The target was a bacterial HEPN domain-containing protein, possibly just one domain of it. The site was an almost entirely helical surface, with hydrophobic side chains set among charged and polar ones.

The target sequence was: MRAEAERWFRFAEEDLRVAALVFEEQIYTQTCFHAQQAVEKILKGLLVYQERLPPKTHALLYLWEQLSPNPLSDFKEEISLLNLFYAPTRYPDALPGSLPDGYPSKDIAEKALQWATAIYQRAQEYIKRSAIE

The starting binder, a nanobody numbered sequentially along its chain, was: QVQLVESGGGLVQAGGSLRLSCVVSGSISGYYVMGWYRQAPGKQRELVAAITSNGLTNYVDSVKGRFTISKDNAKKTVYLQMNSLKPEDTADYFCNLTILGRSLISVWGQGTQVTVSS

Structure prediction before any mutation:
């Protein structure tokens, strides 16, 4: 159980590093995609750590709602916005000409990256504190 | 080897102000996020404010309009200006640096105590 949760967190870490790399290359669609993927894996890792079977879903808020206790309770808005930023970068309705010019912007992509990083840090602190207790 | 040293904590009356500093020693390479976190006795460490390498800031709702995070790249220092302090702001305040480069590096300071008396 603990080893599986650690695998989820390692994959989330990779997504965060990729998000930062593509952000520096000004590829903001991929920044938002990998930031959302990192948070999905963090949420699934926390559920596994709490000895629960993570649902097979990409719905971040659904995963977030399953946490008990919820170490990310103060991140509800950010998690909702990460899913919103992600959706246009994944689906056919995001084809050229269907997106606003410059979407996602540098500011949107950097918010996604910053929020995903903060969520990662909170999850790691929760795991560290719970292991002591 | 990257280390963080916080300073500026202390005892202050409600409504007062404090300025926290976090000095980074060592080299920073790559994209990073620095943040101030706080931990009250018996509670989980919570994010207060964050600033990216590009200067993008974020605040939790409970401190918006009262706290300001800023950085000085030349001094390798991040500041938290805390105004209109309330007793519920009493906590240990910790600085974090997360570097998102070839590997993820996360470093914490040892903390500085802020006590707000009524």
């Amino acid at each position: 159980m603990r080893a599986e949760a650690e695998r989820w967190f390692r994959f989330a870490e990779e997504d965060l590093r990729v998000a930062a790399l593509v952000f520096e290359e000004q590829i903001y669609t991929q920044t938002c995609f990998h930031a959302q993927q990192a948070v999905e894996k963090i949420l699934k890792g926390l559920l596994v750590y709490q000895e629960r079977l993570p649902p097979k879903t990409h719905a971040l808020l659904y995963l977030w709602e399953q946490l008990s206790p919820n170490p990310l309770s103060d991140f509800k808005e950010e998690i909702s916005l990460l899913n919103l930023f992600y959706a246009p970068t994944r689906y056919p309705d995001a084809l050229p000409g269907s997106l606003p010019d410059g979407y996602p912007s540098k500011d949107i992509a950097e918010k996604a990256l910053q929020w995903a990083t903060a969520i990662y840090q909170r999850a790691q602190e929760y795991i560290k504190r719970s292991a002591i207790e | 080897q990257v280390q963080l040293v916080e300073s500026g904590g202390g005892l202050v009356q409600a409504g007062g102000s404090l300025r926290l500093s976090c000095v980074v020693s060592g080299s920073i390479s790559g994209y990073y996020v620095m943040g101030w976190y706080r931990q009250a006795p018996g509670k989980q460490r919570e994010l207060v404010a964050a600033i990216t390498s590009n200067g993008l800031t974020n605040y939790v709702d409970s401190v918006k309009g009262r706290f300001t995070i800023s950085k000085d790249n030349a001094k390798k220092t991040v500041y938290l200006q805390m105004n209109s302090l309330k007793p519920e702001d009493t906590a240990d305040y910790f600085c974090n640096l997360t570097i998102l480069g070839r590997s993820l590096i996360s470093v914490w300071g040892q903390g500085t105590q802020v006590t707000v008396s009524s």

Every structure and binding outcome here was computed, and none was measured. Mutations were always in the binder, and each candidate was compared with the best design so far, the reference.

At the start, the binder's CDR1 and CDR2 gathered around the target's Glu110, CDR3 ran from the target's Arg17 to Gln121, and the framework reached the target's Glu125.

The first candidate, T52G with R102P, ranked lower. In CDR2, Thr52 had hydrogen-bonded to the target's Glu110 and rested against Gln114, whereas glycine hardly reached either. In CDR3, proline kept Arg102's backbone hydrogen bond to the target's Arg17. Losing the threonine was a plausible cause, though neither mutation was tested alone.

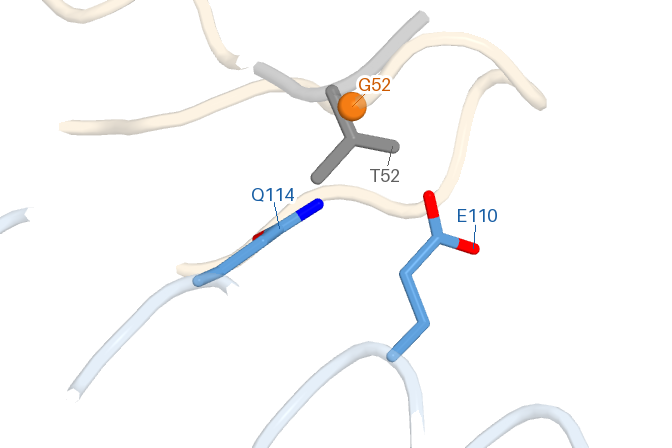
T52G beside the target's Glu110 and Gln114, with the old side chain in gray, the new in orange and target residues in blue. Here and below, any dashes link polar atoms that lie close in one sampled model; the text follows the consensus of the predictions, so the two can differ.

L56D with R102S was predicted to weaken binding greatly, and the complex could not be modelled reliably. Leu56 in CDR2 had lain against the target's Glu110 and Lys111, so aspartate may have traded nonpolar contact for repulsion from the glutamate. The loss of Arg102 could also have contributed.

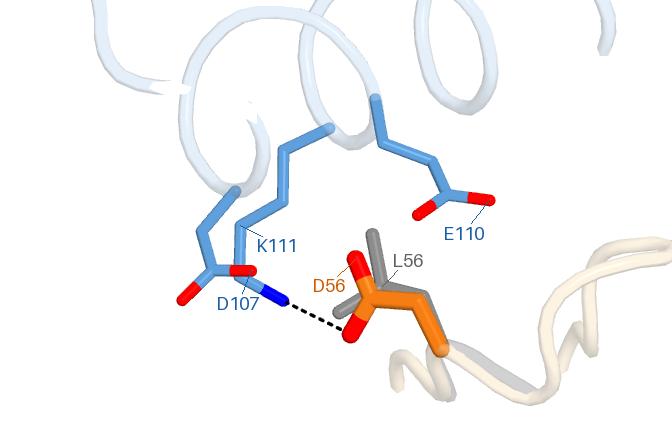
L56D with the target's Asp107, Glu110 and Lys111.

S103E and S106N, both in CDR3, together ranked higher and became the reference. Position 103 still only grazed the target's Arg17, and Asn106 hydrogen-bonded to the target's Gln121 as serine had. What was new lay in the framework, where the binder's Trp108 now touched and hydrogen-bonded to the target's Glu125. The pair may have helped indirectly, but the credit could not be divided.

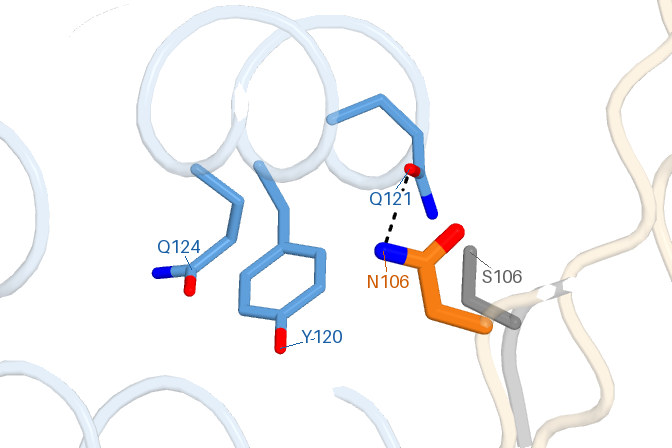
S106N with the target's Tyr120, Gln121 and Gln124.

Next came N106H, which ranked far lower and left the binder's placement uncertain. Asn106 had been hydrogen-bonded to the target's Gln121. Histidine can make hydrogen bonds too, but its ring perhaps did not fit where serine and asparagine had.

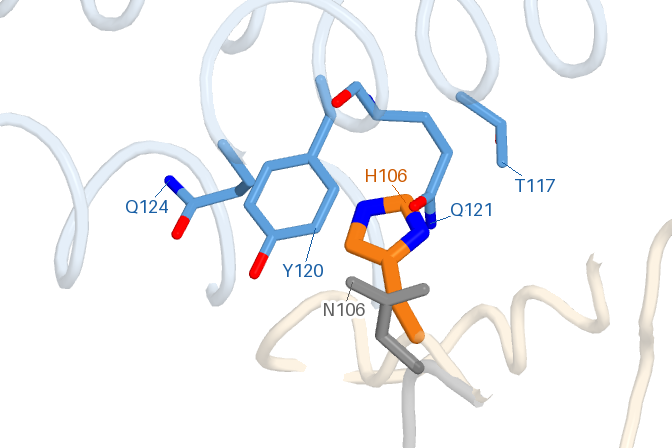
N106H laid onto the earlier design's pose, with the target's Thr117, Tyr120, Gln121 and Gln124.

Combining N58L with N106H was predicted to weaken binding, and the binder took a different pose. Asn58 in CDR2 had only brushed the target's Gln114 and Trp115, while Leu58 settled against Ile108 and Lys111 of the target. His106 lost the bond to the target's Gln121 and merely skimmed Tyr91. The leucine may have supported another arrangement, without restoring the original one.

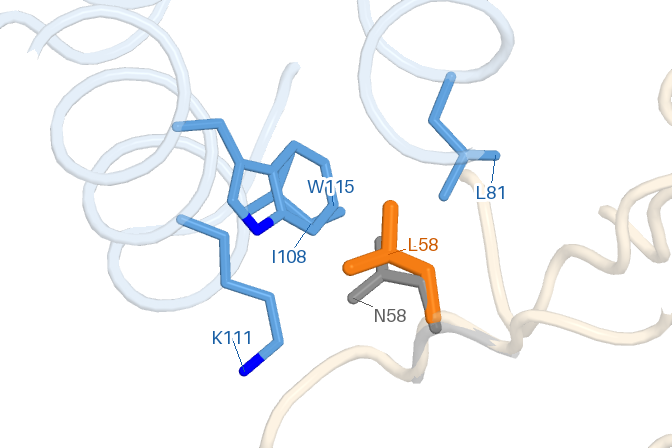
N58L with the target's Leu81, Ile108, Lys111 and Trp115, the old binder laid onto the new pose.

With L100E, the design ranked far lower and had no dependable pose. Leu100 in CDR3 had sat against the target's Ala20 and Leu113. That nonpolar patch probably offered a carboxylate little in return for the water it would have to shed.

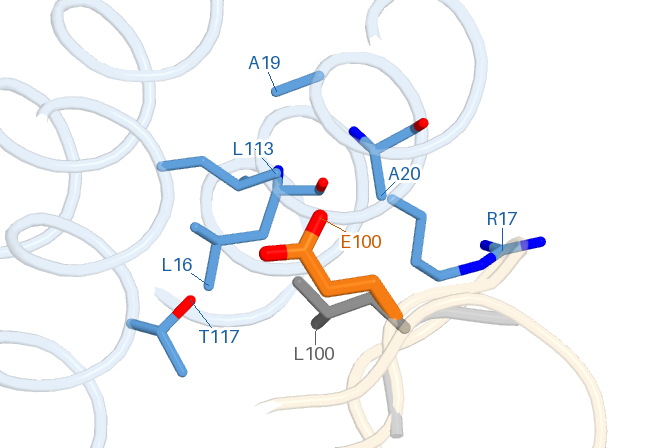
L100E laid onto the earlier design's pose, near the target's Leu16, Arg17, Ala20 and Leu113.

L100H was also predicted to weaken binding sharply, again with no trustworthy pose. Histidine is mostly uncharged, so the same patch seemed to need more than the absence of charge. It apparently suited leucine's hydrophobic, branched shape better than a polar ring.

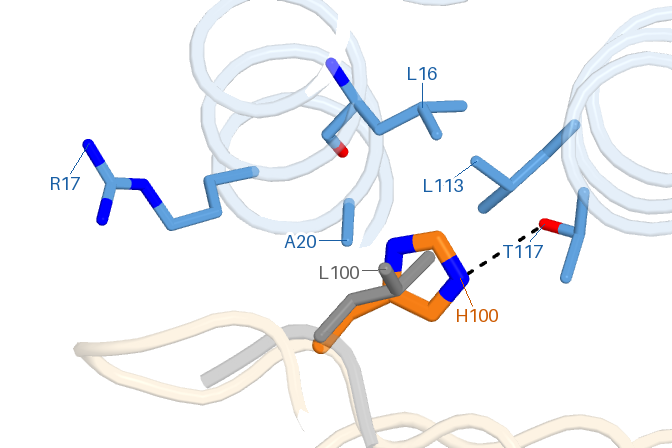
L100H with the target's Leu16, Arg17, Ala20, Leu113 and Thr117.

The CDR2 pair A50R and N54D ranked far lower, with no convincing complex. Ala50 had just grazed the target's Gln114, and Asn54 had hydrogen-bonded to the target's Glu110. Aspartate would replace a donor with a like charge, and arginine would add considerable bulk. Either could have been responsible.

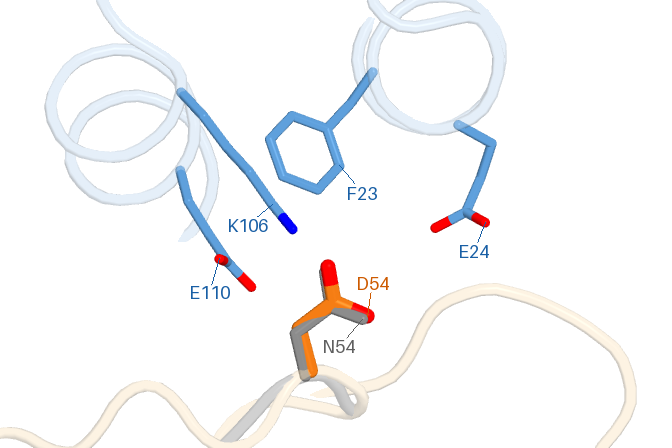
N54D with the target's Phe23, Glu24, Lys106 and Glu110.

T98I, in CDR3, was predicted to strengthen binding and was carried forward in the new reference. Thr98 had touched the target's Thr117 and hydrogen-bonded to Gln121. Isoleucine gave up that bond and fitted against both residues. The binder's Leu100 gained contact with the target's Leu16, and the binder's Trp108 with Gln121, while framework hydrogen bonds to the target's Pro71 and Arg122 disappeared. Better nonpolar packing apparently outweighed the lost bonds.

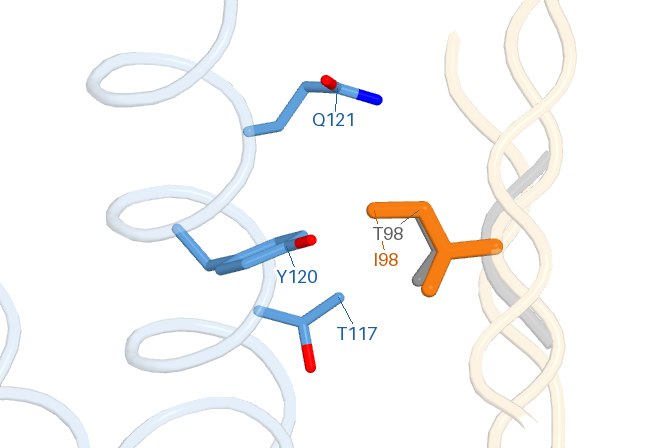
T98I with the target's Thr117, Tyr120 and Gln121.

M34V with N58D left the ranking essentially unchanged, and the reference stayed. Position 34 in CDR1 made no lasting contact with the target before or after. Asp58, like the asparagine, only skirted the target's Gln114 and Trp115, so there was probably little to gain or lose.

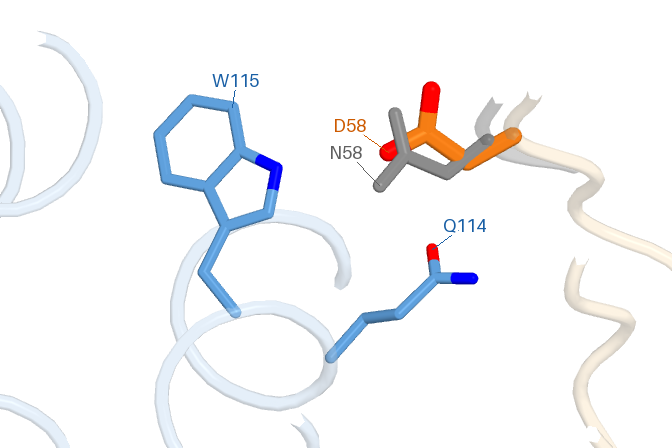
N58D with the target's Gln114 and Trp115.

N58R ranked about level with the reference and was not kept. The longer side chain formed a salt bridge with the target's Glu78 and leaned on Gln114. Such a bridge at the edge of an interface competes with water, which may be why it brought no clear benefit.

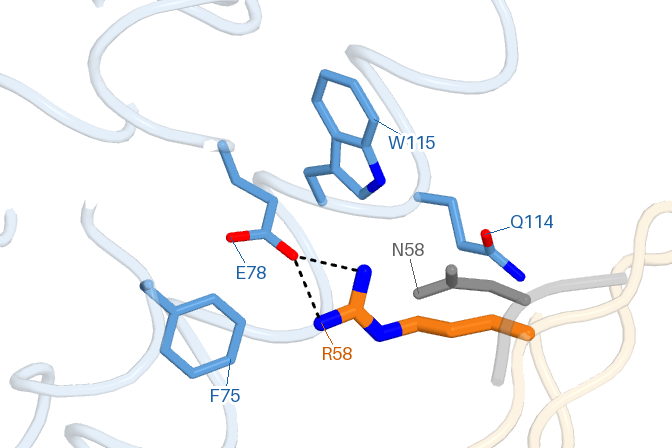
N58R with the target's Phe75, Glu78, Gln114 and Trp115.

On its own, M34V made no real difference to predicted binding. Neither methionine nor valine engaged the target steadily. The binder's framework Gln44 lost contact with the target's Arg129, at no evident cost.

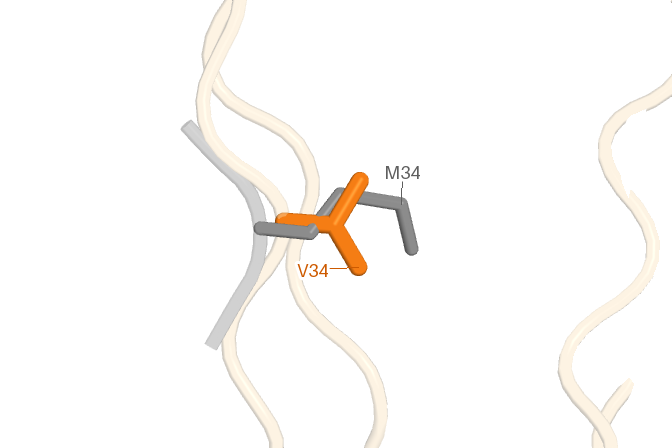
M34V, with no target residue near enough to be drawn.

L104D sent the design far lower in the ranking, and its pose became unreliable. Leu104 in CDR3 had nestled against the target's Glu13 and Tyr120. Aspartate would remove hydrophobic surface from the tyrosine and bring negative charge near the glutamate, both likely penalties.

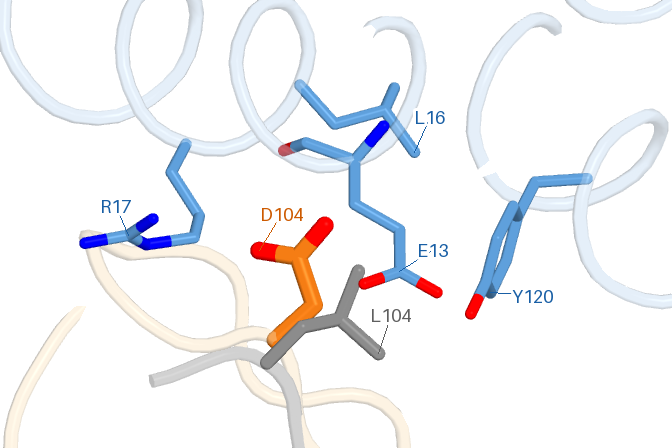
L104D laid onto the earlier design's pose, with the target's Glu13, Leu16, Arg17 and Tyr120.

For T52L, the prediction was much weaker binding and no settled pose. Leucine could not supply Thr52's hydrogen bond to the target's Glu110, and may have been too large beside Gln114. Together with the earlier glycine, this suggested that a small donor mattered here.

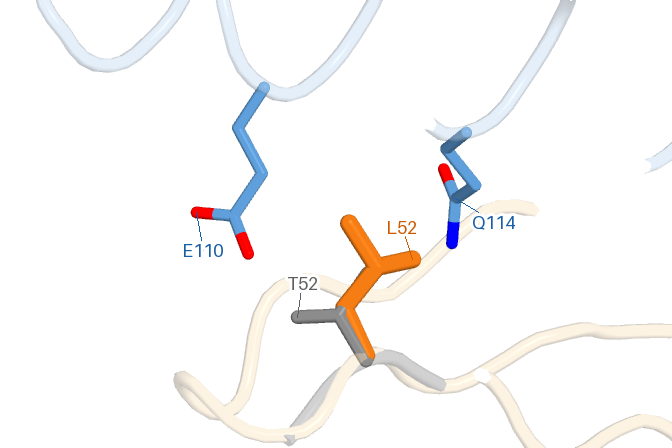
T52L laid onto the earlier design's pose, with the target's Glu110 and Gln114.

G101E with R102H ranked far lower, and the binder could not be placed with confidence. Both original CDR3 residues had hydrogen-bonded to the target's Arg17 through their backbones. Glycine allows backbone shapes that other residues resist, so replacing it may have distorted the loop, but the histidine's share was unknown.

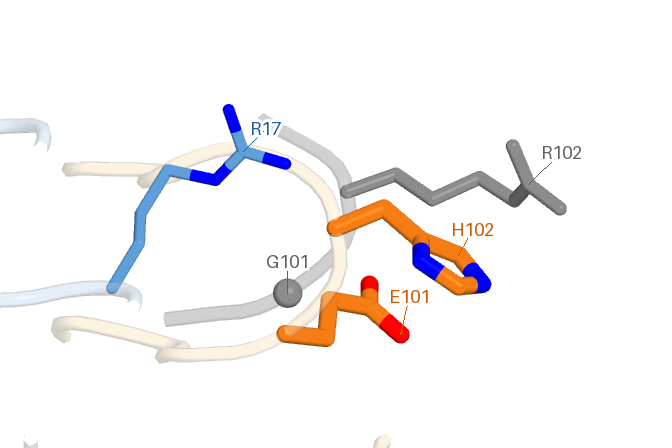
G101E and R102H with the target's Arg17.

L104W was predicted to weaken binding. Tryptophan kept leucine's contacts with the target's Glu13 and Tyr120 and added Leu16 and Arg17. However, the binder's Leu100 shifted from the target's Leu16 to Leu113, and the binder's Trp108 lost the target's Gln121. The large ring may have unsettled the surrounding packing.

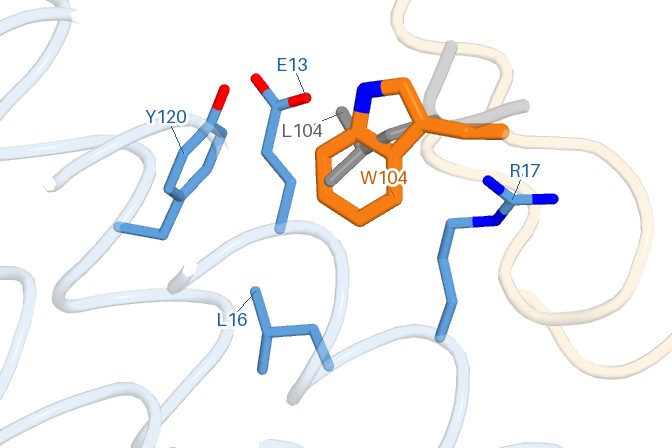
L104W with the target's Glu13, Leu16, Arg17 and Tyr120.

N106H, now in the reference carrying Ile98, ranked far lower and gave no credible pose. The improved packing nearby evidently did not make up for replacing Asn106, with its hydrogen bond to the target's Gln121.

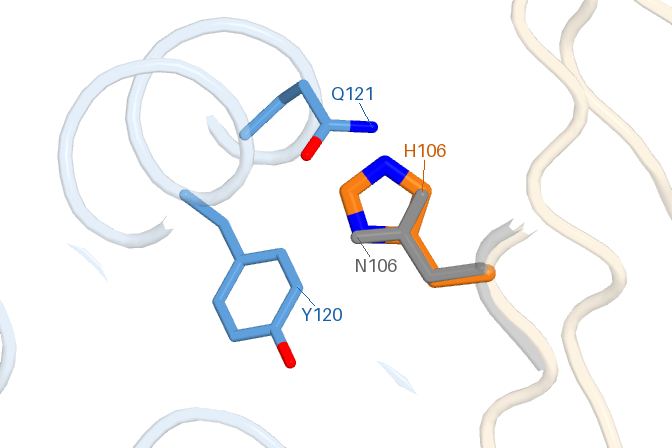
N106H laid onto the earlier design's pose, with the target's Tyr120 and Gln121.

L104F ranked about the same as the reference, which was retained. Phenylalanine reached the same target residues as tryptophan, but the binder's Leu100 and Trp108 kept their contacts. The smaller ring seemed to be accommodated, though its wider reach brought no clear gain.

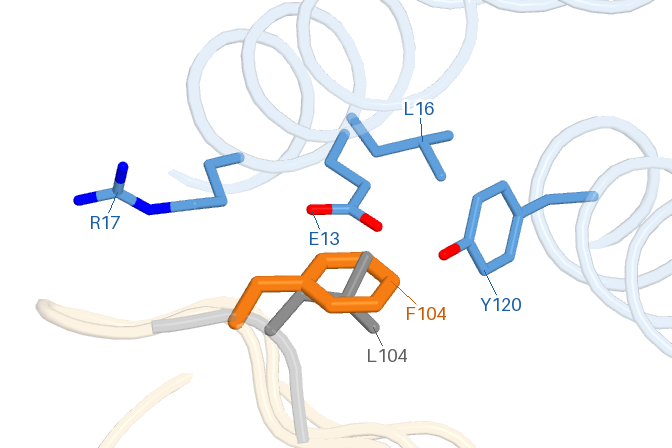
L104F with the target's Glu13, Leu16, Arg17 and Tyr120.

The best design overall carried T98I, S103E and S106N. It ranked far higher than the start, and its interface was modelled with confidence.

Its sequence was: QVQLVESGGGLVQAGGSLRLSCVVSGSISGYYVMGWYRQAPGKQRELVAAITSNGLTNYVDSVKGRFTISKDNAKKTVYLQMNSLKPEDTADYFCNLIILGRELINVWGQGTQVTVSS

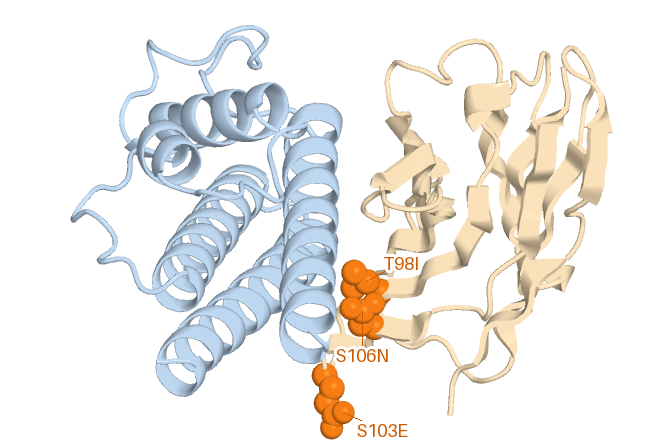
The final complex, with the target in pale blue, the binder in pale orange and the side chains that differ from the start as orange spheres.

So what did this target want? The predictions favored hydrophobic side chains of moderate size in CDR3: isoleucine at 98 against the target's Thr117 and Gln121, leucine at 100 against its Leu16 and Ala20, and leucine or phenylalanine at 104 against its Glu13 and Tyr120. They also favored compact hydrogen-bonding residues, with the binder's Thr52 and Asn54 facing the target's Glu110, and the binder's Asn106 facing Gln121.

The best design also kept the binder's Leu56 against the target's Glu110 and Lys111, and the Gly101 and Arg102 backbone against Arg17, though these positions, like 54, were only changed in pairs. The binder's Tyr31, Arg45 and Trp108 contributed contacts but were never mutated, while positions 34 and 58 tolerated change without clear gain. The predictions argued against acidic residues at 100 or 104, histidine at 100 or 106, tryptophan at 104 and leucine at 52, and, less certainly, against negative charge near the target's Glu110.